# A nanobody interface on an Arc family DNA-binding protein

The target is an Arc family DNA-binding protein from Eubacteriales.

Target sequence: MAFKKKEDAIAYQNKYIAKTYDRINLVVPKGEKARIKSHADECGESVNAFINRAIQNQMEQDDECHEE

Starting nanobody, the first baseline, with both chains numbered sequentially: EVQLLESGGGLVQPGGSLRLSCAASGRSISGFIMAWFRQAPGKERELVSEISTIGITRYADSVKGRFTISRDNSKNTLYLQMNSLKPEDTAVYYCNALSFDIDGYDAYWGQGTLVTVSS

Predicted structure:
């Protein structure tokens, strides 16, 4: 069995996240958090996954504009 | 509510290969960061490999070049191809699914599959 208690699994996950992922403070106008969440739900993904996909797509597009 | 079920573990000789599968049910894995962890007796659980929602992979140094993580979203399954296995790879291997939301995260663990590398 992986963990004896749910609390142990949560503690491990929190430690792993803290070591592994950067945090970016994103500010949006009031009301936009709900709109973004609704859009992500319609696409079948989390808000975080949606934002990361959008960033990657935009960076790829910008790189293509800089290639000669 | 995601349920993860690992399979493909077993006994293998050093230098051998195994392919682990993690079948997910309840929700699509396409929105999850998927990972393999392992835990050997008397040791702490450690990351083996991770694949992001956009396909970026990373590996523990001890397995780089020998293990390959992949996902098949159409089959809702995560894989770990393990080549050139060594006795130190002996462990219970666990599947992990992680999805961040603005307010927190959802995380799920499988029950594990045992890999034993012994001559």
């Amino acid at each position: 069995m992986a963990f004896k208690k749910k609390e142990d699994a949560i503690a491990y996950q929190n430690k792993y996240i803290a070591k592994t992922y950067d945090r970016i403070n994103l500010v949006v106008p009031k009301g936009e958090k709900a709109r973004i969440k609704s859009h992500a739900d319609e696409c079948g993904e989390s808000v975080n996954a949606f934002i990361n996909r959008a960033i990657q797509n935009q960076m790829e597009q910008d790189d293509e504009c800089h290639e000669e | 509510e995601v349920q993860l079920l690992e399979s493909g573990g077993g006994l293998v000789q050093p230098g051998g290969s195994l392919r682990l599968s993690c079948a997910a049910s309840g929700r699509s894995i396409s929105g999850f960061i998927m990972a393999w962890f392992r835990q050997a007796p008397g040791k702490e659980r450690e990351l083996v490999s991770e694949i992001s929602t956009i396909g970026i992979t990373r590996y523990a140094d001890s397995v780089k070049g020998r293990f390959t993580i992949s996902r098949d979203n159409s089959k809702n399954t995560l894989y770990l191809q393990m080549n050139s296995l060594k006795p130190e790879d002996t462990a219970v291997y666990y599947c992990n699914a992680l999805s961040f939301d603005i307010d927190g995260y959802d995380a799920y663990w499988g029950q594990g599959t045992l890999v034993t590398v012994s001559s």

The structures here are computed models, and every effect on binding was read from a structure prediction model's scoring of the interface, not measured.

## CDR1 and CDR3 near target Gln13, Ile17 and Tyr21

The first mutant was Ile33Trp/Phe100Tyr/Tyr105Met, and it was expected to reduce affinity sharply. In the baseline, Ile33 in CDR1 packed on target Tyr21. Phe100 in CDR3 packed on target Ile17, Tyr21 and Asn48, and Tyr105, also in CDR3, packed on Gln13, Asn14 and Ile17 and hydrogen-bonded to Asn14. None of the three new side chains was placed with confidence. Methionine cannot supply the hydrogen bond that tyrosine made, which may have contributed, but the swaps came together and the loss cannot be divided among them. The baseline stayed as it was.

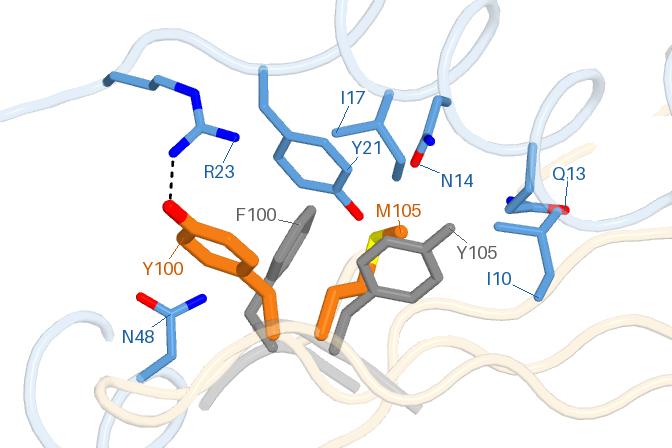
Close-up of Phe100Tyr and Tyr105Met near target Gln13, Asn14, Ile17, Tyr21 and Asn48, with the old side chains gray, the new ones orange and the target's residues blue. Throughout, dashed lines are the polar contacts of just the one model drawn; only those that persist from model to model count as bonds in the text.

Next came Ala107Glu, near the end of CDR3, and the modelled interaction became much weaker. Ala107 had packed its small side chain on target Gln13, while the model gave no trustworthy position for the glutamate. A likely reason is that a longer, charged side chain did not fit a contact made by a single methyl group. The swap was dropped.

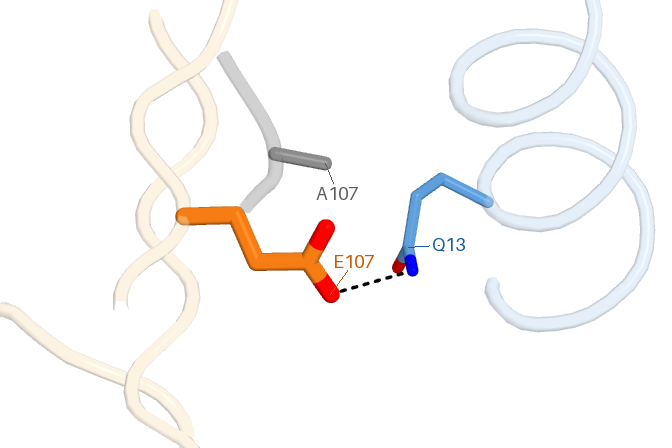
Close-up of Ala107Glu beside target Gln13.

## CDR2 and CDR3 along the target's helices

Arg58Asn, in CDR2, was expected to reduce affinity. The baseline arginine hydrogen-bonded to target Tyr16, and the asparagine could not be positioned reliably. Asparagine is shorter and uncharged, so it probably could not replace that contact. Arg58 was retained.

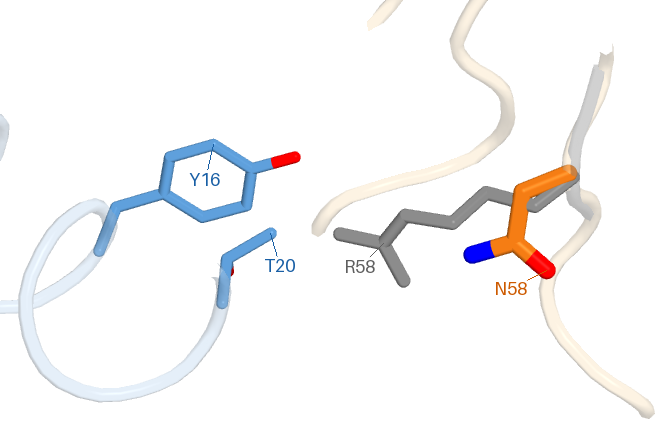
Close-up of Arg58Asn near target Tyr16 and Thr20, with the variant laid onto the earlier design's pose.

At position 107 again, the Ala107Val mutant gave a weaker modelled interaction. Valine is nonpolar, like the alanine that packed on target Gln13, yet its placement was also uncertain. Since valine and glutamate are both larger than alanine, limited space is a reasonable inference. Ala107 remained in the baseline.

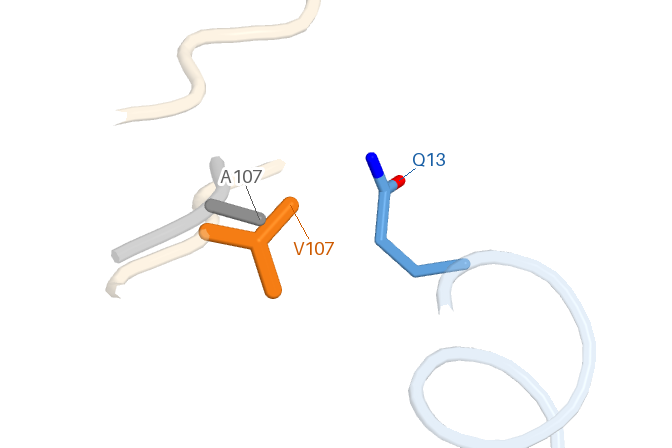
Close-up of Ala107Val beside target Gln13.

For Phe100Met, in CDR3, predicted affinity was essentially unchanged. Methionine still packed on target Ile17 and Tyr21 and kept the backbone hydrogen bond to Ser46, but it lost the packing on Asn48. Elsewhere, the binder's Asp101 gained packing on Ser46 and a side-chain hydrogen bond to the backbone of Val47, while Ile54 lost its packing on Gln56. One nonpolar side chain seems to have stood in for another. With no gain, the baseline kept Phe100.

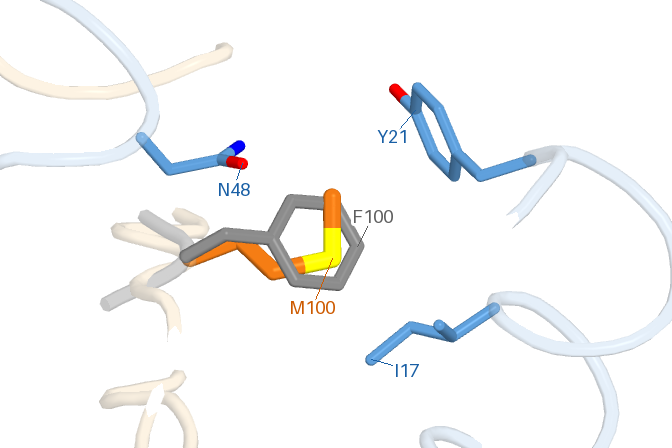
Close-up of Phe100Met near target Ile17, Tyr21 and Asn48.

The mutant Ile54Leu/Ile56Arg/Phe100Leu joined two CDR2 swaps to one in CDR3, and it was expected to enhance affinity. Leu54 packed on target Arg53 as well as Gln56, whereas Ile54 had reached only Gln56. Arg56 made just a faint contact with Gln56, where Ile56 had made no lasting one. Leu100 kept the packing on Ile17 and Tyr21, lost that on Asn48, and made backbone hydrogen bonds to Ser46 and Asn48. Asp101 gained packing on Ser46 and side-chain hydrogen bonds to the backbones of Val47 and Asn48, though Ile102 lost its packing on Lys33. The benefit belongs to the set, as no single swap was isolated. All three were carried forward into a new baseline.

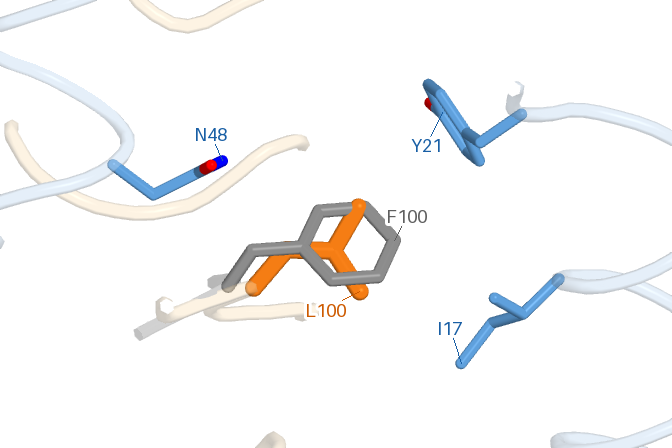
Close-up of Phe100Leu near target Ile17, Tyr21 and Asn48.

Ile33Asp/Leu54Tyr/Asn96Ser spanned all three CDRs, and its modelled interaction was weaker. Asp33 exchanged packing on target Tyr21 for a hydrogen bond to it. Tyr54 packed on Ala49 and Arg53 but left Gln56, and Ser96 lost the hydrogen bond that Asn96 had made to Gln13. Two further hydrogen bonds disappeared, from Arg58 to Tyr16 and from the backbone of Leu100 to Ser46. The lost contacts are consistent with the result, but the share of each swap is unknown. None was kept.

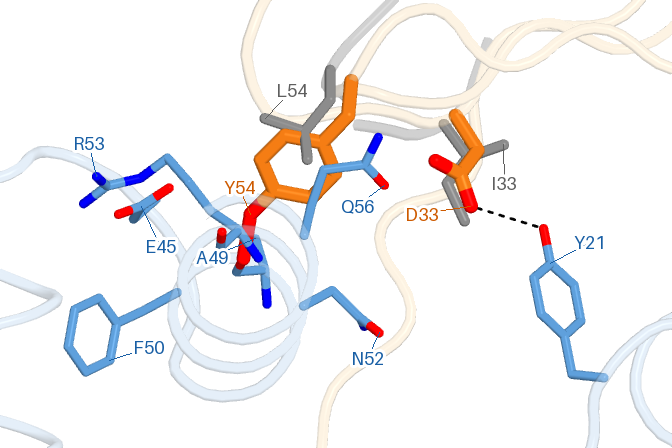
Close-up of Leu54Tyr and Ile33Asp near target Tyr21, Ala49, Arg53 and Gln56.

## The CDR3 tip near target Lys33, Ser46 and Val47

Ser99Gly left predicted affinity about level. Ser99 had only grazed target Ser46, and glycine made no lasting contact, so there was little to lose at the position itself. Around it, Asp101 and Ile102 gained packing on Asn48, while Leu54 lost its packing on Gln56 and Leu100 its backbone hydrogen bond to Ser46. The baseline kept Ser99.

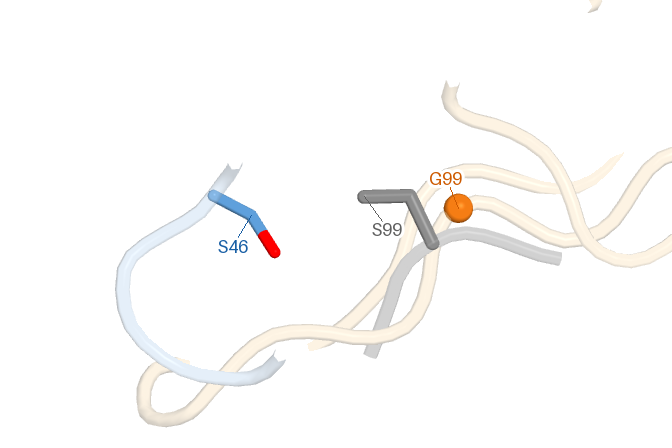
Close-up of Ser99Gly near target Ser46.

Ile102Tyr was expected to enhance affinity. Ile102 had packed on target Val47 alone, while Tyr102 packed on both Lys33 and Val47, and the neighboring Asp101 gained packing on Asn48. Tyrosine offers a broad aromatic ring with a polar hydroxyl, which plausibly suits a site that pairs a nonpolar residue with a charged one. Tyr102 joined the baseline.

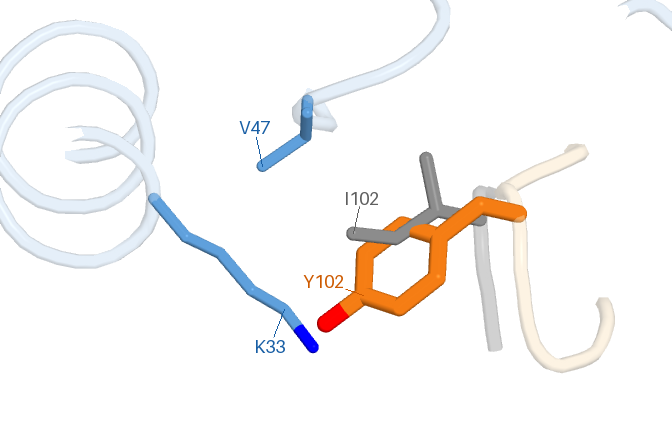
Close-up of Ile102Tyr near target Lys33 and Val47.

Tyr102Asp was then expected to reduce affinity. Aspartate formed a salt bridge with target Lys33 but gave up the packing on Val47. Leu54 also lost its packing on Gln56, and Asp101 lost its packing on Ser46 and its hydrogen bond to the backbone of Asn48. The new charge pair apparently did not make up for the missing aromatic surface. Tyr102 stayed.

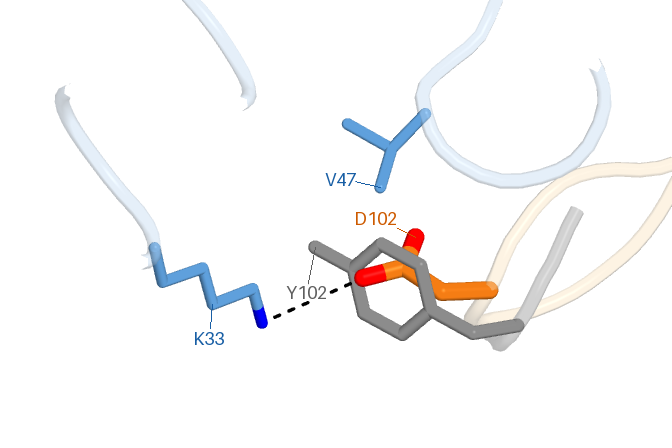
Close-up of Tyr102Asp near target Lys33 and Val47.

With Tyr102Phe, which removes only the hydroxyl, the modelled interaction again got weaker. Phenylalanine packed on target Val47 and Ile51 but no longer on Lys33, and Asp101 lost its packing on Asn48. This suggests that the ring alone was not enough and that the polar end of tyrosine mattered beside the lysine. The baseline was unchanged.

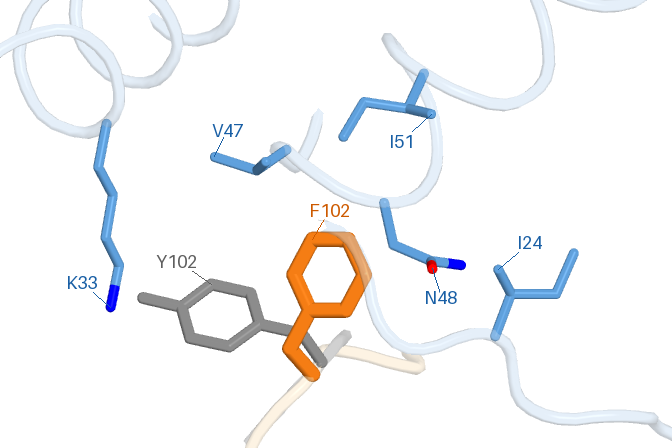
Close-up of Tyr102Phe near target Lys33, Val47 and Ile51.

Ser99Trp returned to the CDR3 tip, and it was expected to enhance affinity. Where Ser99 had only brushed target Ser46, Trp99 packed on both Glu45 and Ser46, at the cost of Asp101's packing on Asn48. The large aromatic side chain probably made use of a surface that serine left mostly uncovered. Trp99 was carried forward.

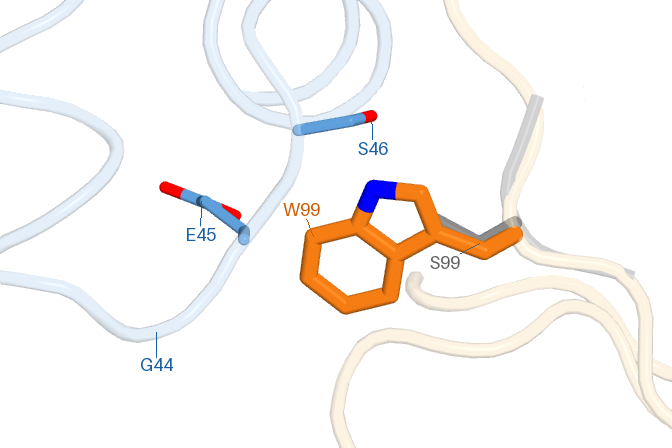
Close-up of Ser99Trp near target Gly44, Glu45 and Ser46.

## CDR2 opposite target Tyr16, Tyr21 and Gln56

Arg56Lys made no real difference to predicted affinity. In the current baseline, the binder's Arg56 hydrogen-bonded to target Gln56, and lysine made no lasting contact. Both side chains are positively charged, and the lost hydrogen bond appears to have counted for little. Arg56 was kept.

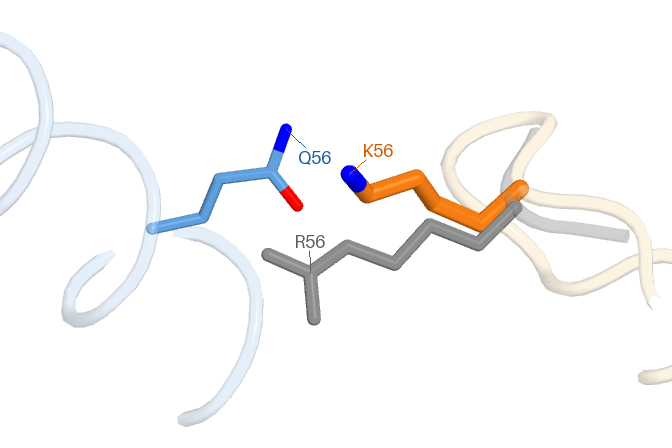
Close-up of Arg56Lys near target Gln56.

Glu50Thr was expected to reduce affinity by a large margin. Glu50 had hydrogen-bonded to both target Tyr16 and Tyr21, and the threonine could not be placed with confidence. Threonine is shorter and carries no charge, so it was probably a poor substitute for a residue serving two tyrosines. The swap was rejected.

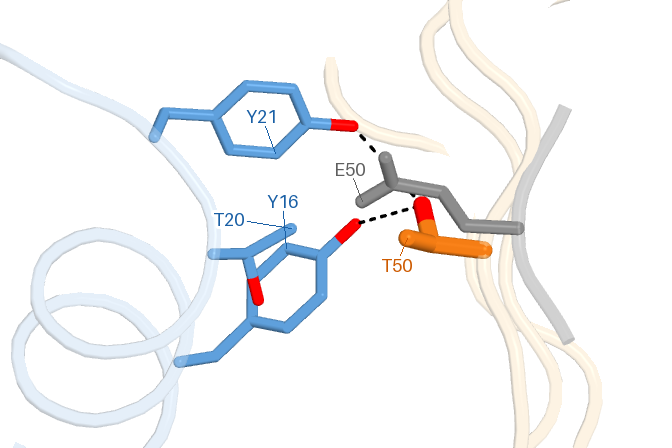
Close-up of Glu50Thr near target Tyr16, Thr20 and Tyr21.

Glu50Lys also weakened the modelled interaction, though less severely. Lysine only skimmed target Tyr16, Thr20 and Tyr21, without glutamate's hydrogen bonds, and Arg58 lost its own hydrogen bond to Tyr16. Lysine has the length that threonine lacks but the opposite charge to glutamate, which may be why it did not serve. Glu50 stayed in the baseline.

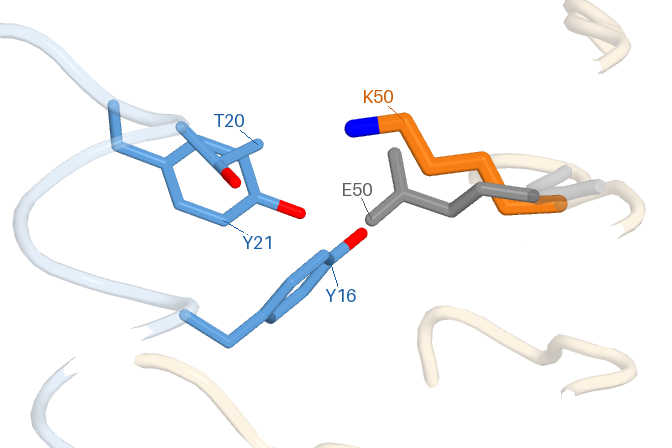
Close-up of Glu50Lys near target Tyr16, Thr20 and Tyr21.

## CDR3 packing and its neighbors in CDR1 and CDR2

Leu98Asn, in CDR3, was expected to reduce affinity sharply. Leu98 had packed on target Gln13 and Ile17, and asparagine kept only marginal contact with them. Tyr105 gained a hydrogen bond to the backbone of Asn14, which evidently did not compensate. A polar side chain is a poor match for nonpolar Ile17, the likeliest reason for the drop. Leu98 was retained.

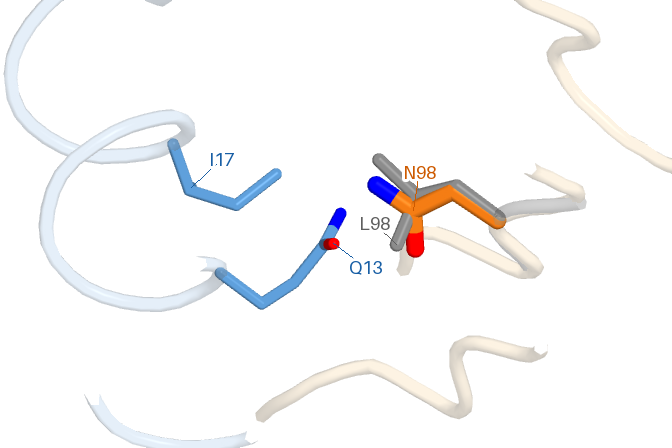
Close-up of Leu98Asn near target Gln13 and Ile17.

The mutant Gly31His/Glu50Tyr/Tyr102Met touched all three CDRs, and its modelled interaction was far weaker. His31 did gain packing on target Gly44 and Glu45, and Leu54 gained packing on Asn52. Against that, Tyr50 packed on Thr20 in place of glutamate's two hydrogen bonds, and Met102 packed on Asn48 instead of Lys33 and Val47. Hydrogen bonds from Arg58 to Tyr16 and from Tyr94 to the backbone of Ala2 were lost too. The losses at positions 50 and 102 fit the earlier mutants there, but the swaps were not separated. None entered the baseline.

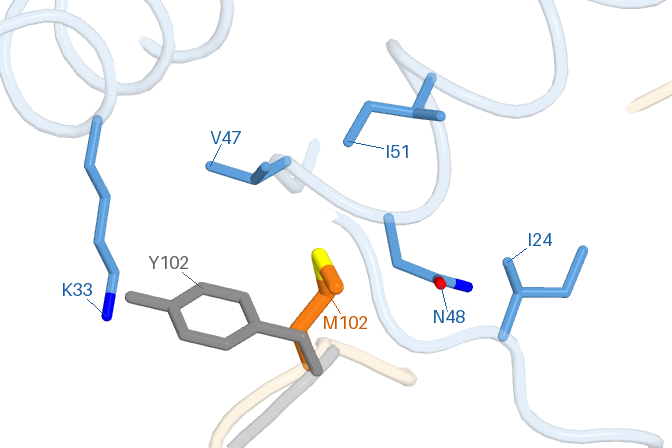
Close-up of Tyr102Met near target Lys33, Val47, Asn48 and Ile51.

Thr53Ser/Arg58Ile/Tyr102Asp was expected to reduce affinity. Ser53 grazed target Ala49 much as Thr53 had. Ile58 lost the hydrogen bond to Tyr16 and only touched Thr20, while Asp102 again exchanged tyrosine's packing for a salt bridge with Lys33. Leu54 lost its packing on Gln56, and Asp101 its packing on Val47. Nonpolar isoleucine cannot replace arginine's hydrogen bond, but the combined result does not show how much that mattered. The baseline stood.

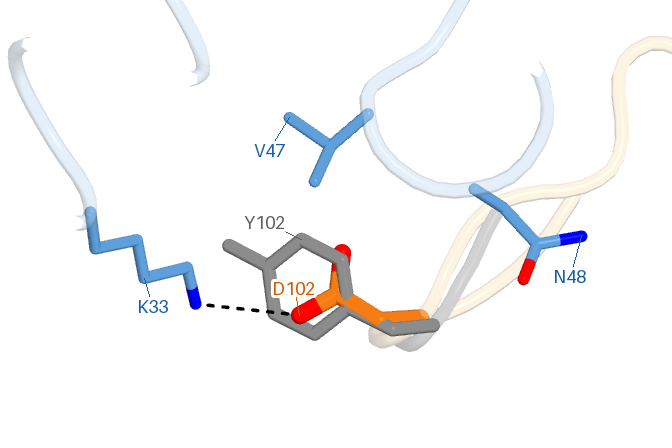
Close-up of Tyr102Asp near target Lys33, Val47 and Asn48.

## The resulting design

The best design carried Ile54Leu, Ile56Arg, Ser99Trp, Phe100Leu and Ile102Tyr. Its affinity was predicted to be much higher than that of the starting nanobody, although the model was only moderately confident in the interface.

Final nanobody sequence: EVQLLESGGGLVQPGGSLRLSCAASGRSISGFIMAWFRQAPGKERELVSEISTLGRTRYADSVKGRFTISRDNSKNTLYLQMNSLKPEDTAVYYCNALWLDYDGYDAYWGQGTLVTVSS

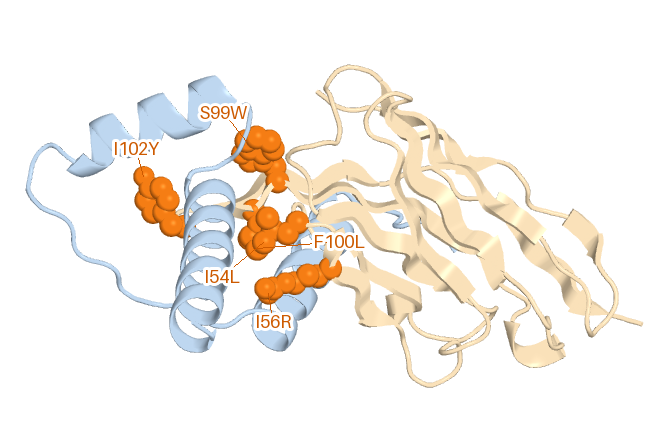
The whole final complex, with the target pale blue, the binder pale orange and the side chains that differ from the start shown as orange spheres.

## What this target wants from a binder

The predictions favor a nonpolar CDR3 core against target Ile17 and Tyr21. Leucine suits position 98, where asparagine was costly. Position 100 accepted phenylalanine or methionine about equally, and leucine did well there as part of a set. Tyrosine at 100 appeared only in a poor combination, so its own effect is open.

At the CDR3 tip, they favor broad aromatic side chains: tryptophan at 99, over target Glu45 and Ser46, and tyrosine at 102, beside Lys33 and Val47. At 102, neither a bare ring nor a lone negative charge was an adequate replacement.

In CDR2, they favor glutamate at 50 and arginine at 58, which hydrogen-bond to the target's tyrosines. Position 56 looks tolerant, since arginine and lysine scored alike. Leucine at 54 is promising but was never tested alone.

The predictions advise against enlarging Ala107, shortening Glu50 or reversing its charge, and placing polar groups against Ile17. Changes at 33, 96 and 105 came only in combinations that fared poorly, so keeping isoleucine, asparagine and tyrosine there is the cautious choice, not an established rule.